User: The target is a CsbD family protein from Mycolicibacterium: MSVTSGPINLVKSVLDLGVGVVKQILGVVLGNEKLEEQGKAQQDKAEAEKDVAKKEAEAEAARAEAKTQEARQKAAEKS
The starting nanobody, numbered sequentially like the target, is: QVQLVESGGGSVQAGGSLRLSCAASGYLSYVSAPGWFRQAPGKEREGVAALDFIDGEPYYADSVKGRFTVSLDNAKNTVYLQMNSLKPEDTALYYCAAFRVTFDHGGGPIVTFYWGQGTQVTVSA

Predicted complex (target, then binder):
């Protein structure tokens, strides 16, 4: 199984957000509408990617918790 | 803090060249993009050229593309603007500027601008 971890994607989405902000600012100050729109679009994409990565991390945490509770239940059954 | 000091302005005839320098106190790597702005009398301040330190690319206003070059000398902590094929409409007060983008732990970007005092460029016909 390929390792596609949420923390790696989260770091990438934060970097992409920063790139987007810089491009948007440069687009505005240089009068380049295309660069400005590129920057806005990159920010929107980075936010969406951040939301996905956050939900993936929450899902992994929930699976780990369920596994922990199952182990505790099994340990209690032996007593 | 970043402090910016411009030099190299002056008077030239149309078709001439000038090189502006912007010496920074503090580390230029601390900013996201240094660049140049200009303001002619009675006009709004406009961006001229910038170096995007994130992607390593220079960007230019259409009015100067092909004639101006922005560059960096890391050893001298200095940003340059080489201006060739100067025209009378390039006459303006030229400002070195830079901005930094940081992120607060709460989410949104924080943008901080740093400005120099300006150096005059005058191009006579």
């Amino acid at each position: 199984m390929s390792v596609t971890s949420g923390p790696i994607n989260l770091v990438k989405s934060v970097l992409d957000l920063g790139v987007g902000v810089v491009k948007q600012i440069l687009g505005v100050v240089l009068g380049n509408e295309k660069l400005e729109e590129q920057g806005k679009a990159q920010q929107d994409k980075a936010e969406a990617e951040k939301d996905v990565a956050k939900k993936e991390a929450e899902a992994e945490a929930a699976r780990a918790e369920a596994k922990t509770q199952e182990a505790r239940q099994k340990a209690a059954e032996k007593s | 803090q970043v402090q910016l000091v411009e030099s190299g302005g002056g008077s030239v005839q149309a078709g001439g060249s000038l090189r502006l320098s912007c010496a920074a106190s503090g580390y230029l790597s601390y900013v996201s993009a240094p660049g140049w702005f200009r303001q002619a009398p009675g006009k709004e301040r406009e961006g001229v050229a910038a170096l995007d330190f994130i992607d390593g690319e220079p960007y230019y206003a259409d009015s100067v593309k092909g004639r101006f070059t922005v560059s960096l000398d890391n050893a001298k902590n200095t940003v340059y603007l080489q201006m060739n094929s100067l025209k009378p409409e390039d006459t303006a007060l030229y400002y070195c500027a830079a901005f930094r983008v940081t992120f607060d732990h709460g989410g949104g970007p924080i943008v901080t601008f740093y400005w120099g005092q300006g150096t005059q460029v005058t191009v006579s016909a």
Structures and the effects of each change are computed by structure prediction, not measured.

Classify the predicted effect of the binder's Gly107→Phe and Gly108→Arg on affinity: enhancing, neutral or detrimental?

Model: Enhancing, in the model. Neither CDR3 glycine keeps steady contact with the target. Phe107 reaches target Leu10, Val14 and Lys50, with a backbone hydrogen bond to Lys50, while Arg108 finds no lasting partner. Burying the ring plausibly helps, though the changes are not separated. This mutant becomes the parent.

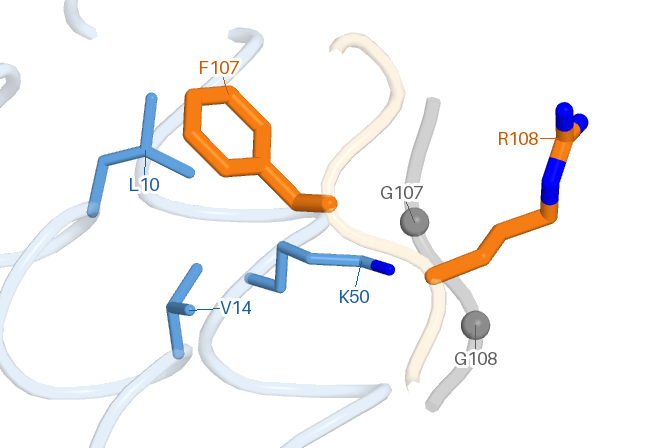
Gly107→Phe and Gly108→Arg near target Leu10, Val14 and Lys50, with the old binder overlaid on the new pose (old side chains gray, new orange, target blue). These views use one predicted model apiece and draw its polar contacts as dashes; a bond that most other predictions lack is treated as absent in the text.

User: Is binding lost with Asp52→Ser and Ile54→Lys in CDR2?

Model: No, it's predicted to be preserved. Ser52 only grazes target Leu26, which Asp52 lies against, and Phe107 loses its hydrogen bond. Lys54 keeps isoleucine's contacts with target Val19 and Val22, probably through its hydrocarbon stem. The parent stays.

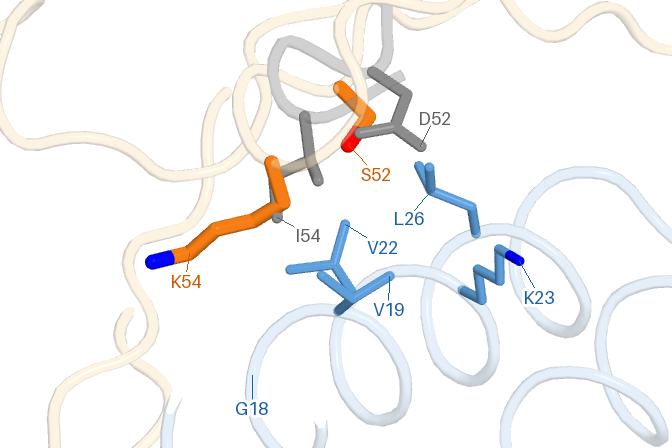
Asp52→Ser and Ile54→Lys beside target Val19, Val22 and Leu26.

User: Would Phe99→Ile with Phe103→Gln hurt the binder's grip?

Model: Yes, it's expected to weaken binding. In the parent's CDR3, Phe99 covers target Val22, Ile25 and Leu26, and Phe103 covers target Val14, Leu17 and Gly18. Both patches are nonpolar, but the mutant cannot be placed reliably, so neither change can be singled out.

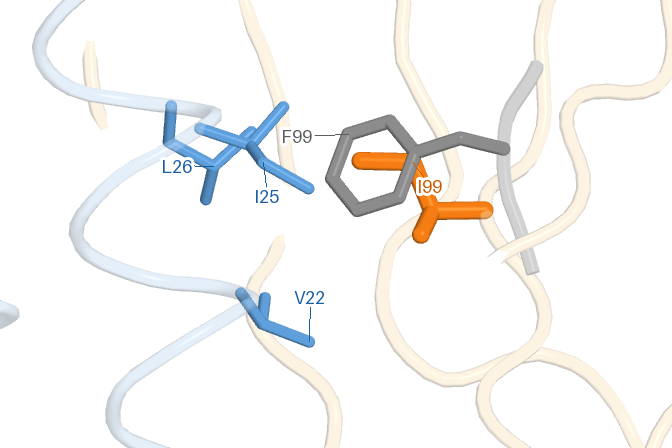
Phe99→Ile by target Val22, Ile25 and Leu26.

User: Where does Tyr59→Trp with Phe99→Trp stand relative to the parent?

Model: Far behind in predicted binding. The parent's CDR2 Tyr59 rests on target Leu26 and Leu35, sharing Leu26 with Phe99. Two larger rings may crowd this area, although the mutant yields no trustworthy structure to check.

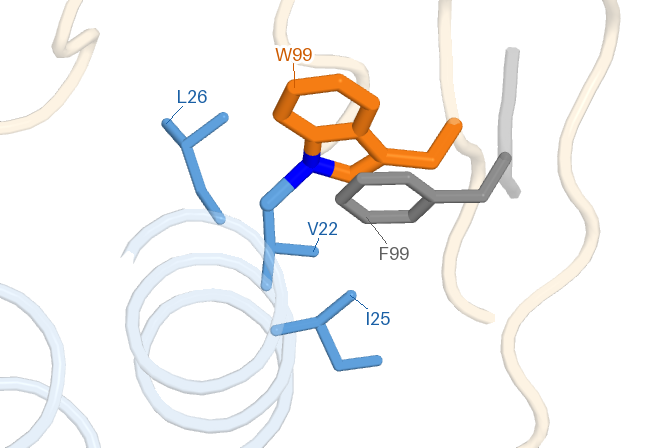
Phe99→Trp near target Val22, Ile25 and Leu26.

User: Is Val101→Ile enhancing, neutral or detrimental?

Model: Detrimental, by prediction. Val101 in CDR3 sits against target Val21. One extra carbon may be too much for that space, but the mutant's placement is too uncertain to tell.

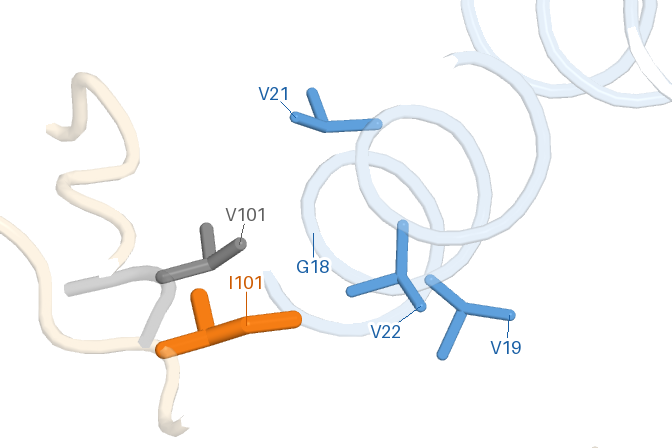
Val101→Ile beside target Val21 and Val22.

User: Is binding lost with Ser32→Leu and Phe103→Ser?

Model: Yes, predicted binding declines. Ser32 in CDR1 only brushes target Val22, whereas Phe103 covers a nonpolar patch that serine would probably leave exposed. No dependable pose emerges, and either change could be responsible.

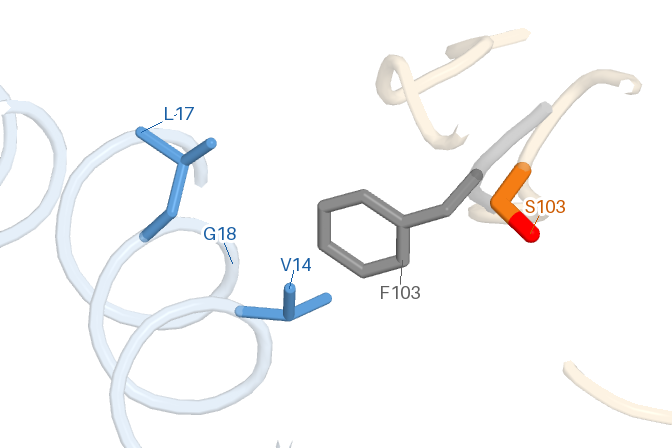
Phe103→Ser near target Val14, Leu17 and Gly18, with the mutant overlaid on the parent's pose.

User: Would Phe99→Met hurt the grip?

Model: No, binding should hold steady in the model. Methionine covers the same target Val22, Ile25 and Leu26, although binder residues 52, 54 and 101 each lose a contact. A flexible nonpolar chain can apparently replace the ring. The parent keeps Phe99.

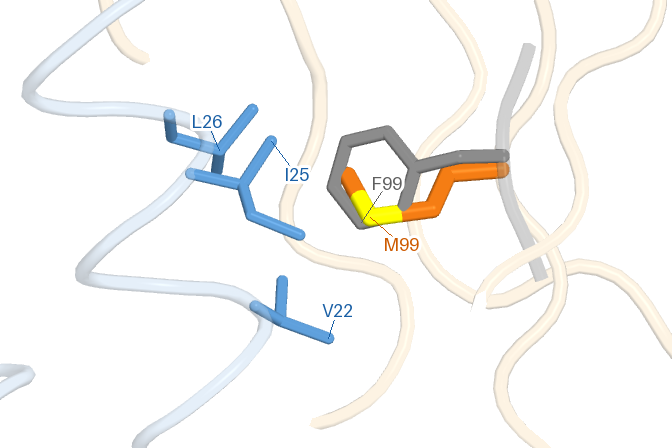
Phe99→Met against target Val22, Ile25 and Leu26.

User: Where does Phe103→Ile stand against the parent?

Model: Far ahead in predicted binding. Isoleucine meets the same target Val14, Leu17 and Gly18, but its neighbors shift. Binder Val101 gains target Val22, and Phe107 gains target Ser13 and Leu17 while giving up Leu10 and the hydrogen bond to Lys50. The more compact side chain may let CDR3 settle better against the helix. This is the new parent.

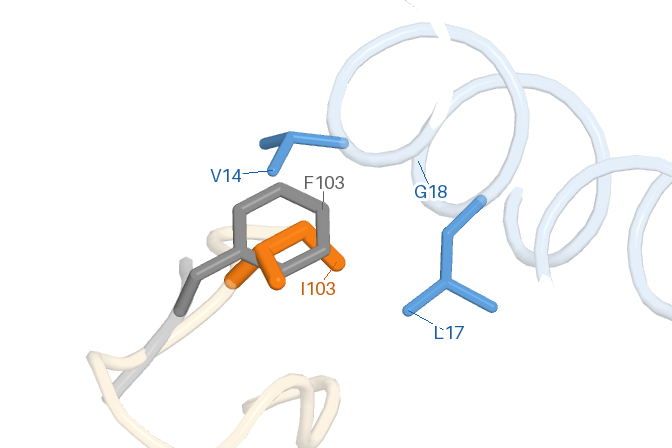
Phe103→Ile against target Val14, Leu17 and Gly18.

User: How would you classify Phe107→Tyr?

Model: Neutral for predicted affinity. Phe107 lies among target Ser13, Val14, Leu17, Ala46, Glu47 and Lys50. Tyrosine keeps most of that packing and hydrogen-bonds to Ser13 and the Ala46 backbone. Those bonds may only repay the cost of taking its hydroxyl out of water. Phe107 stays.

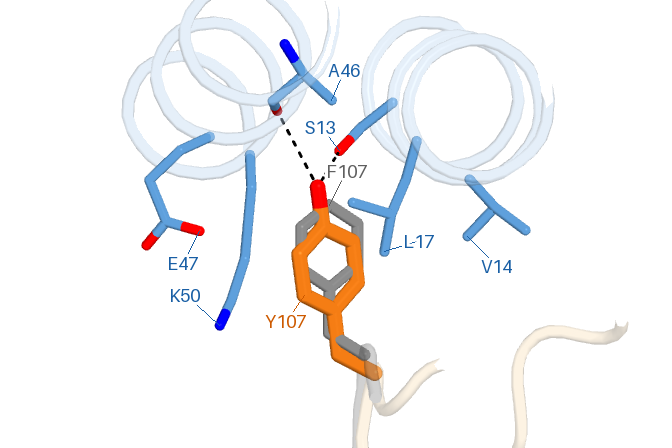
Phe107→Tyr among target Ser13, Val14, Leu17, Ala46 and Lys50.

User: Is binding lost with Ile103→Leu?

Model: Yes, predicted binding falls sharply. Leucine keeps target Val14 but loses Leu17 and Gly18. Binder Pro109 picks up Leu17, while Phe107 loses target Ser13, Leu17 and Ala46. Since leucine and isoleucine are isomers, shape seems decisive, perhaps by setting where Phe107 lies.

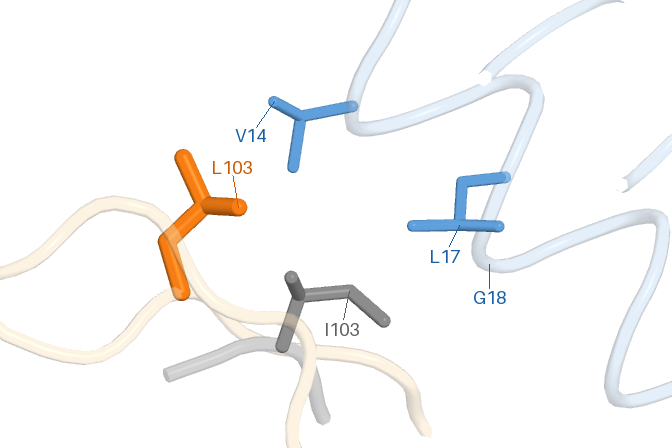
Ile103→Leu near target Val14, Leu17 and Gly18.

User: Would Ile103→Val with Phe107→Leu hurt the grip?

Model: Yes, it's expected to weaken binding greatly. Val103 keeps target Val14 but trades Leu17 and Gly18 for Leu15. Leu107 touches only target Leu10, leaving the ring's site empty. The two smaller side chains seem to cover too little, though their separate costs are unknown.

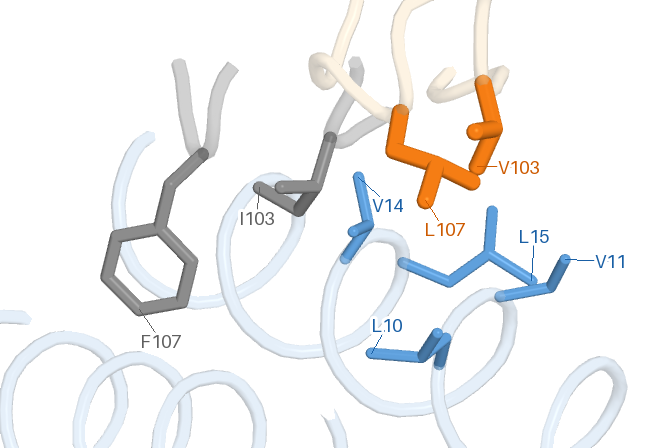
Ile103→Val and Phe107→Leu near target Leu10, Val14 and Leu15, with the old binder overlaid on the new pose.

User: Where does Ile54→Leu with Phe113→Trp stand?

Model: Ahead of the parent, by prediction. Leu54 retains target Val19 and Val22. In CDR3, Trp113 rests against target Ile25, which phenylalanine hardly reaches, while Ile103 loses target Gly18. The larger ring may add nonpolar burial, but either change could supply the gain. Both carry forward into the new parent.

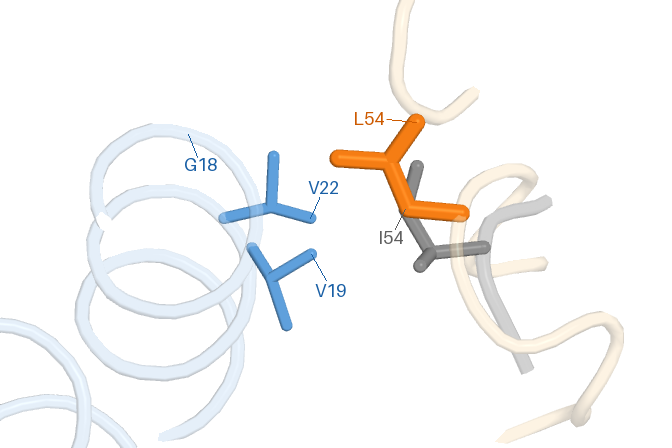
Ile54→Leu beside target Val19 and Val22.

User: Are Ala33→Val and Asp55→Phe together enhancing, neutral or detrimental?

Model: Detrimental, in the model. Val33 in CDR1 firms up alanine's glancing contact with target Val22 and Leu26. However, Phe55 in CDR2 finds no steady partner, and target Lys23 loses its salt bridges to binder Asp55 and Asp52 and its hydrogen bond to Tyr59. Leu54 also slips off target Val22. These losses probably outweigh the added packing.

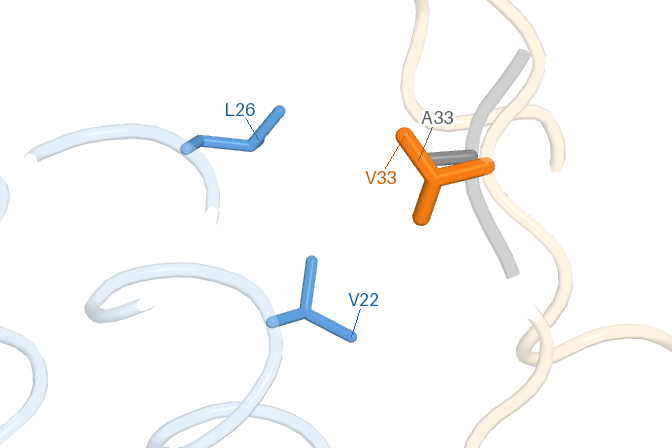
Ala33→Val beside target Val22 and Leu26.

User: Is binding lost with Ile103→Thr?

Model: Yes, predicted binding declines. Threonine keeps target Leu17 but replaces packing against Val14 with a hydrogen bond to its backbone, and Phe107 loses target Glu47. Threonine branches like isoleucine, but is probably too small and polar to match it here.

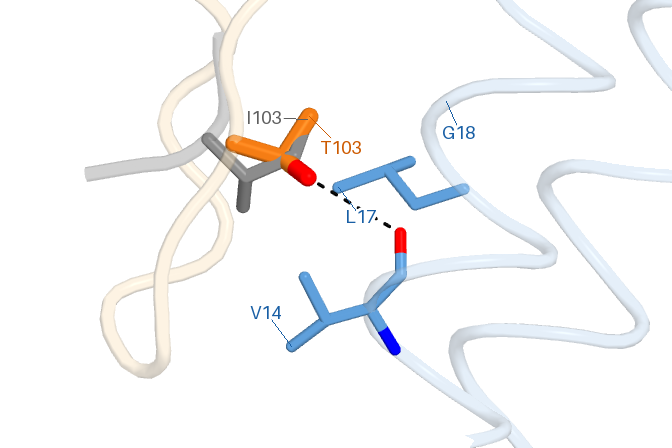
Ile103→Thr near target Val14, Leu17 and Gly18.

User: Would Ile110→Asp hurt the grip?

Model: No, modelled binding holds steady. Neither side chain makes lasting contact with the target, which probably explains why this CDR3 position tolerates a charge. The parent is unchanged.

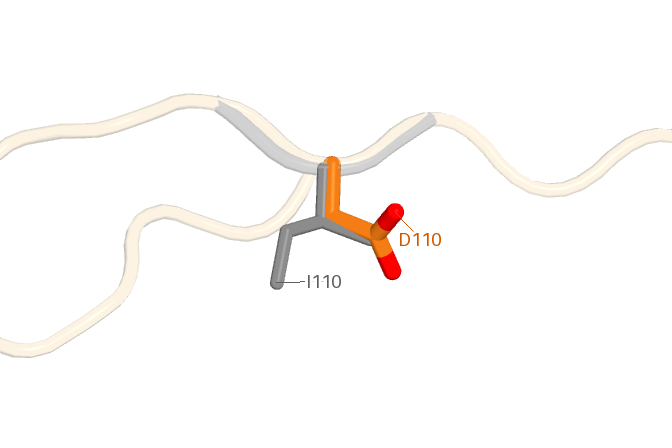
Ile110→Asp, with no target residue close enough to draw.

User: Where does Leu54→Asp stand?

Model: Behind the parent in predicted binding. Aspartate forms a salt bridge with target Lys23 but abandons Val19 and Val22. The parent already has two aspartates on that lysine, so a third may be worth less than the nonpolar contact, which isoleucine, leucine and even lysine provide.

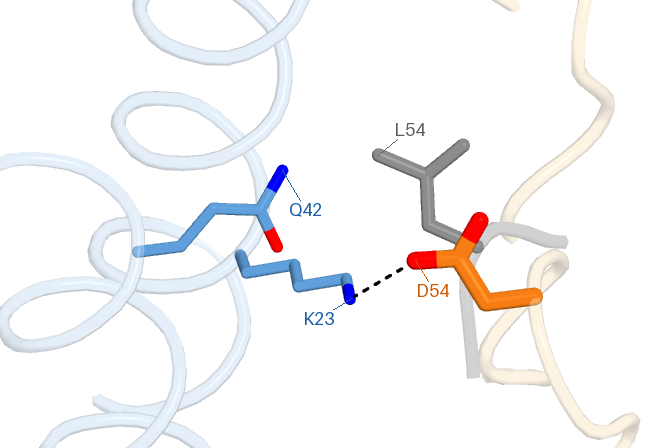
Leu54→Asp near target Lys23 and Gln42, with the old binder overlaid on the new pose.

User: How would you classify Ala33→Tyr with Phe107→Leu?

Model: Strongly detrimental, by prediction. Tyrosine may not fit where Ala33 skims target Val22 and Leu26, and leucine may underfill the Phe107 site. The model cannot settle on a pose, so both explanations remain tentative.

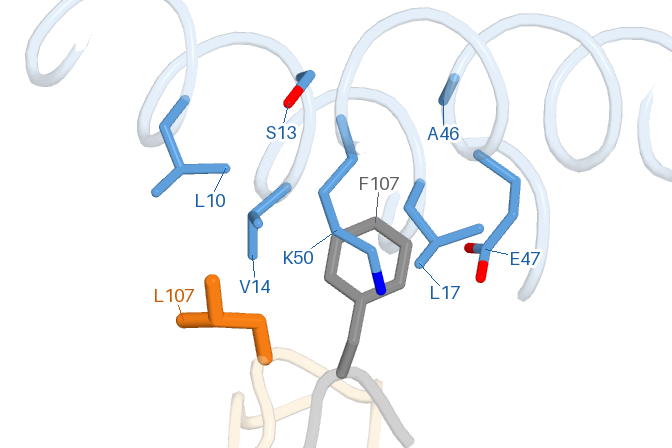
Phe107→Leu near target Ser13, Val14, Leu17 and Lys50.

User: Is binding lost with Asp55→Gln and Phe107→Gln?

Model: Yes, predicted binding declines. Gln55 touches target Val19 and Lys23, but that lysine loses both salt bridges and its hydrogen bond to binder Tyr59, which gains target Leu26. Gln107 hydrogen-bonds to target Ser13 and touches Val14, covering much less than the ring. Either loss could account for the result.

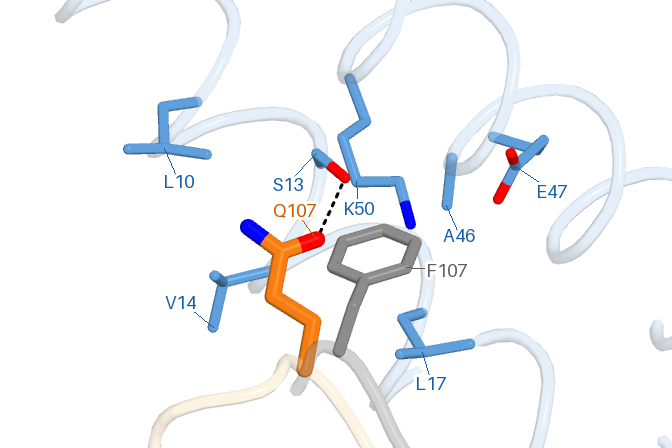
Phe107→Gln near target Ser13, Val14, Leu17 and Lys50.

User: Which design comes out best overall?

Model: The one carrying Ile54→Leu, Phe103→Ile, Gly107→Phe, Gly108→Arg and Phe113→Trp. It is predicted to bind far better than the start, with moderate confidence in its interface.

Its sequence is: QVQLVESGGGSVQAGGSLRLSCAASGYLSYVSAPGWFRQAPGKEREGVAALDFLDGEPYYADSVKGRFTVSLDNAKNTVYLQMNSLKPEDTALYYCAAFRVTIDHGFRPIVTWYWGQGTQVTVSA

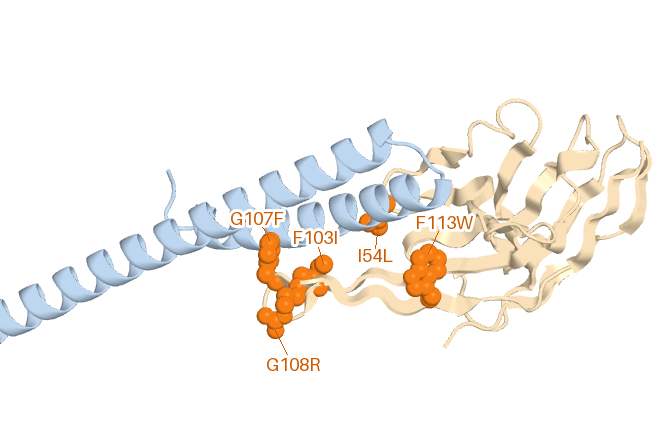
The final complex, with the target pale blue, the binder pale orange and side chains that differ from the start as orange spheres.

User: What does this target want from a binder?

Model: The predictions favor closely fitted nonpolar side chains along its helical face. Binder position 103, on target Val14 and Leu17, does best with isoleucine. Position 107 favors phenylalanine or tyrosine, bridging target Ser13, Val14 and Leu17 to the stretch around Ala46 and Lys50. Position 99 takes phenylalanine or methionine over target Val22, Ile25 and Leu26, and position 54 needs hydrocarbon against target Val19 and Val22.

Binder Val101 and Pro109 cover target Val21, Val111 and Trp113 cover target Ile25, and framework Phe37 and the Gly47 backbone hold target Val29. The main polar anchor is target Lys23, held by binder Asp52, Asp55 and Tyr59.

The predictions argue against leucine or threonine at 103, isoleucine at 101 and aspartate at 54. Less certainly, because the changes come in pairs, they disfavor losing the ring at 107, removing the charge at 55, and adding bulk at 33, 59 or 99.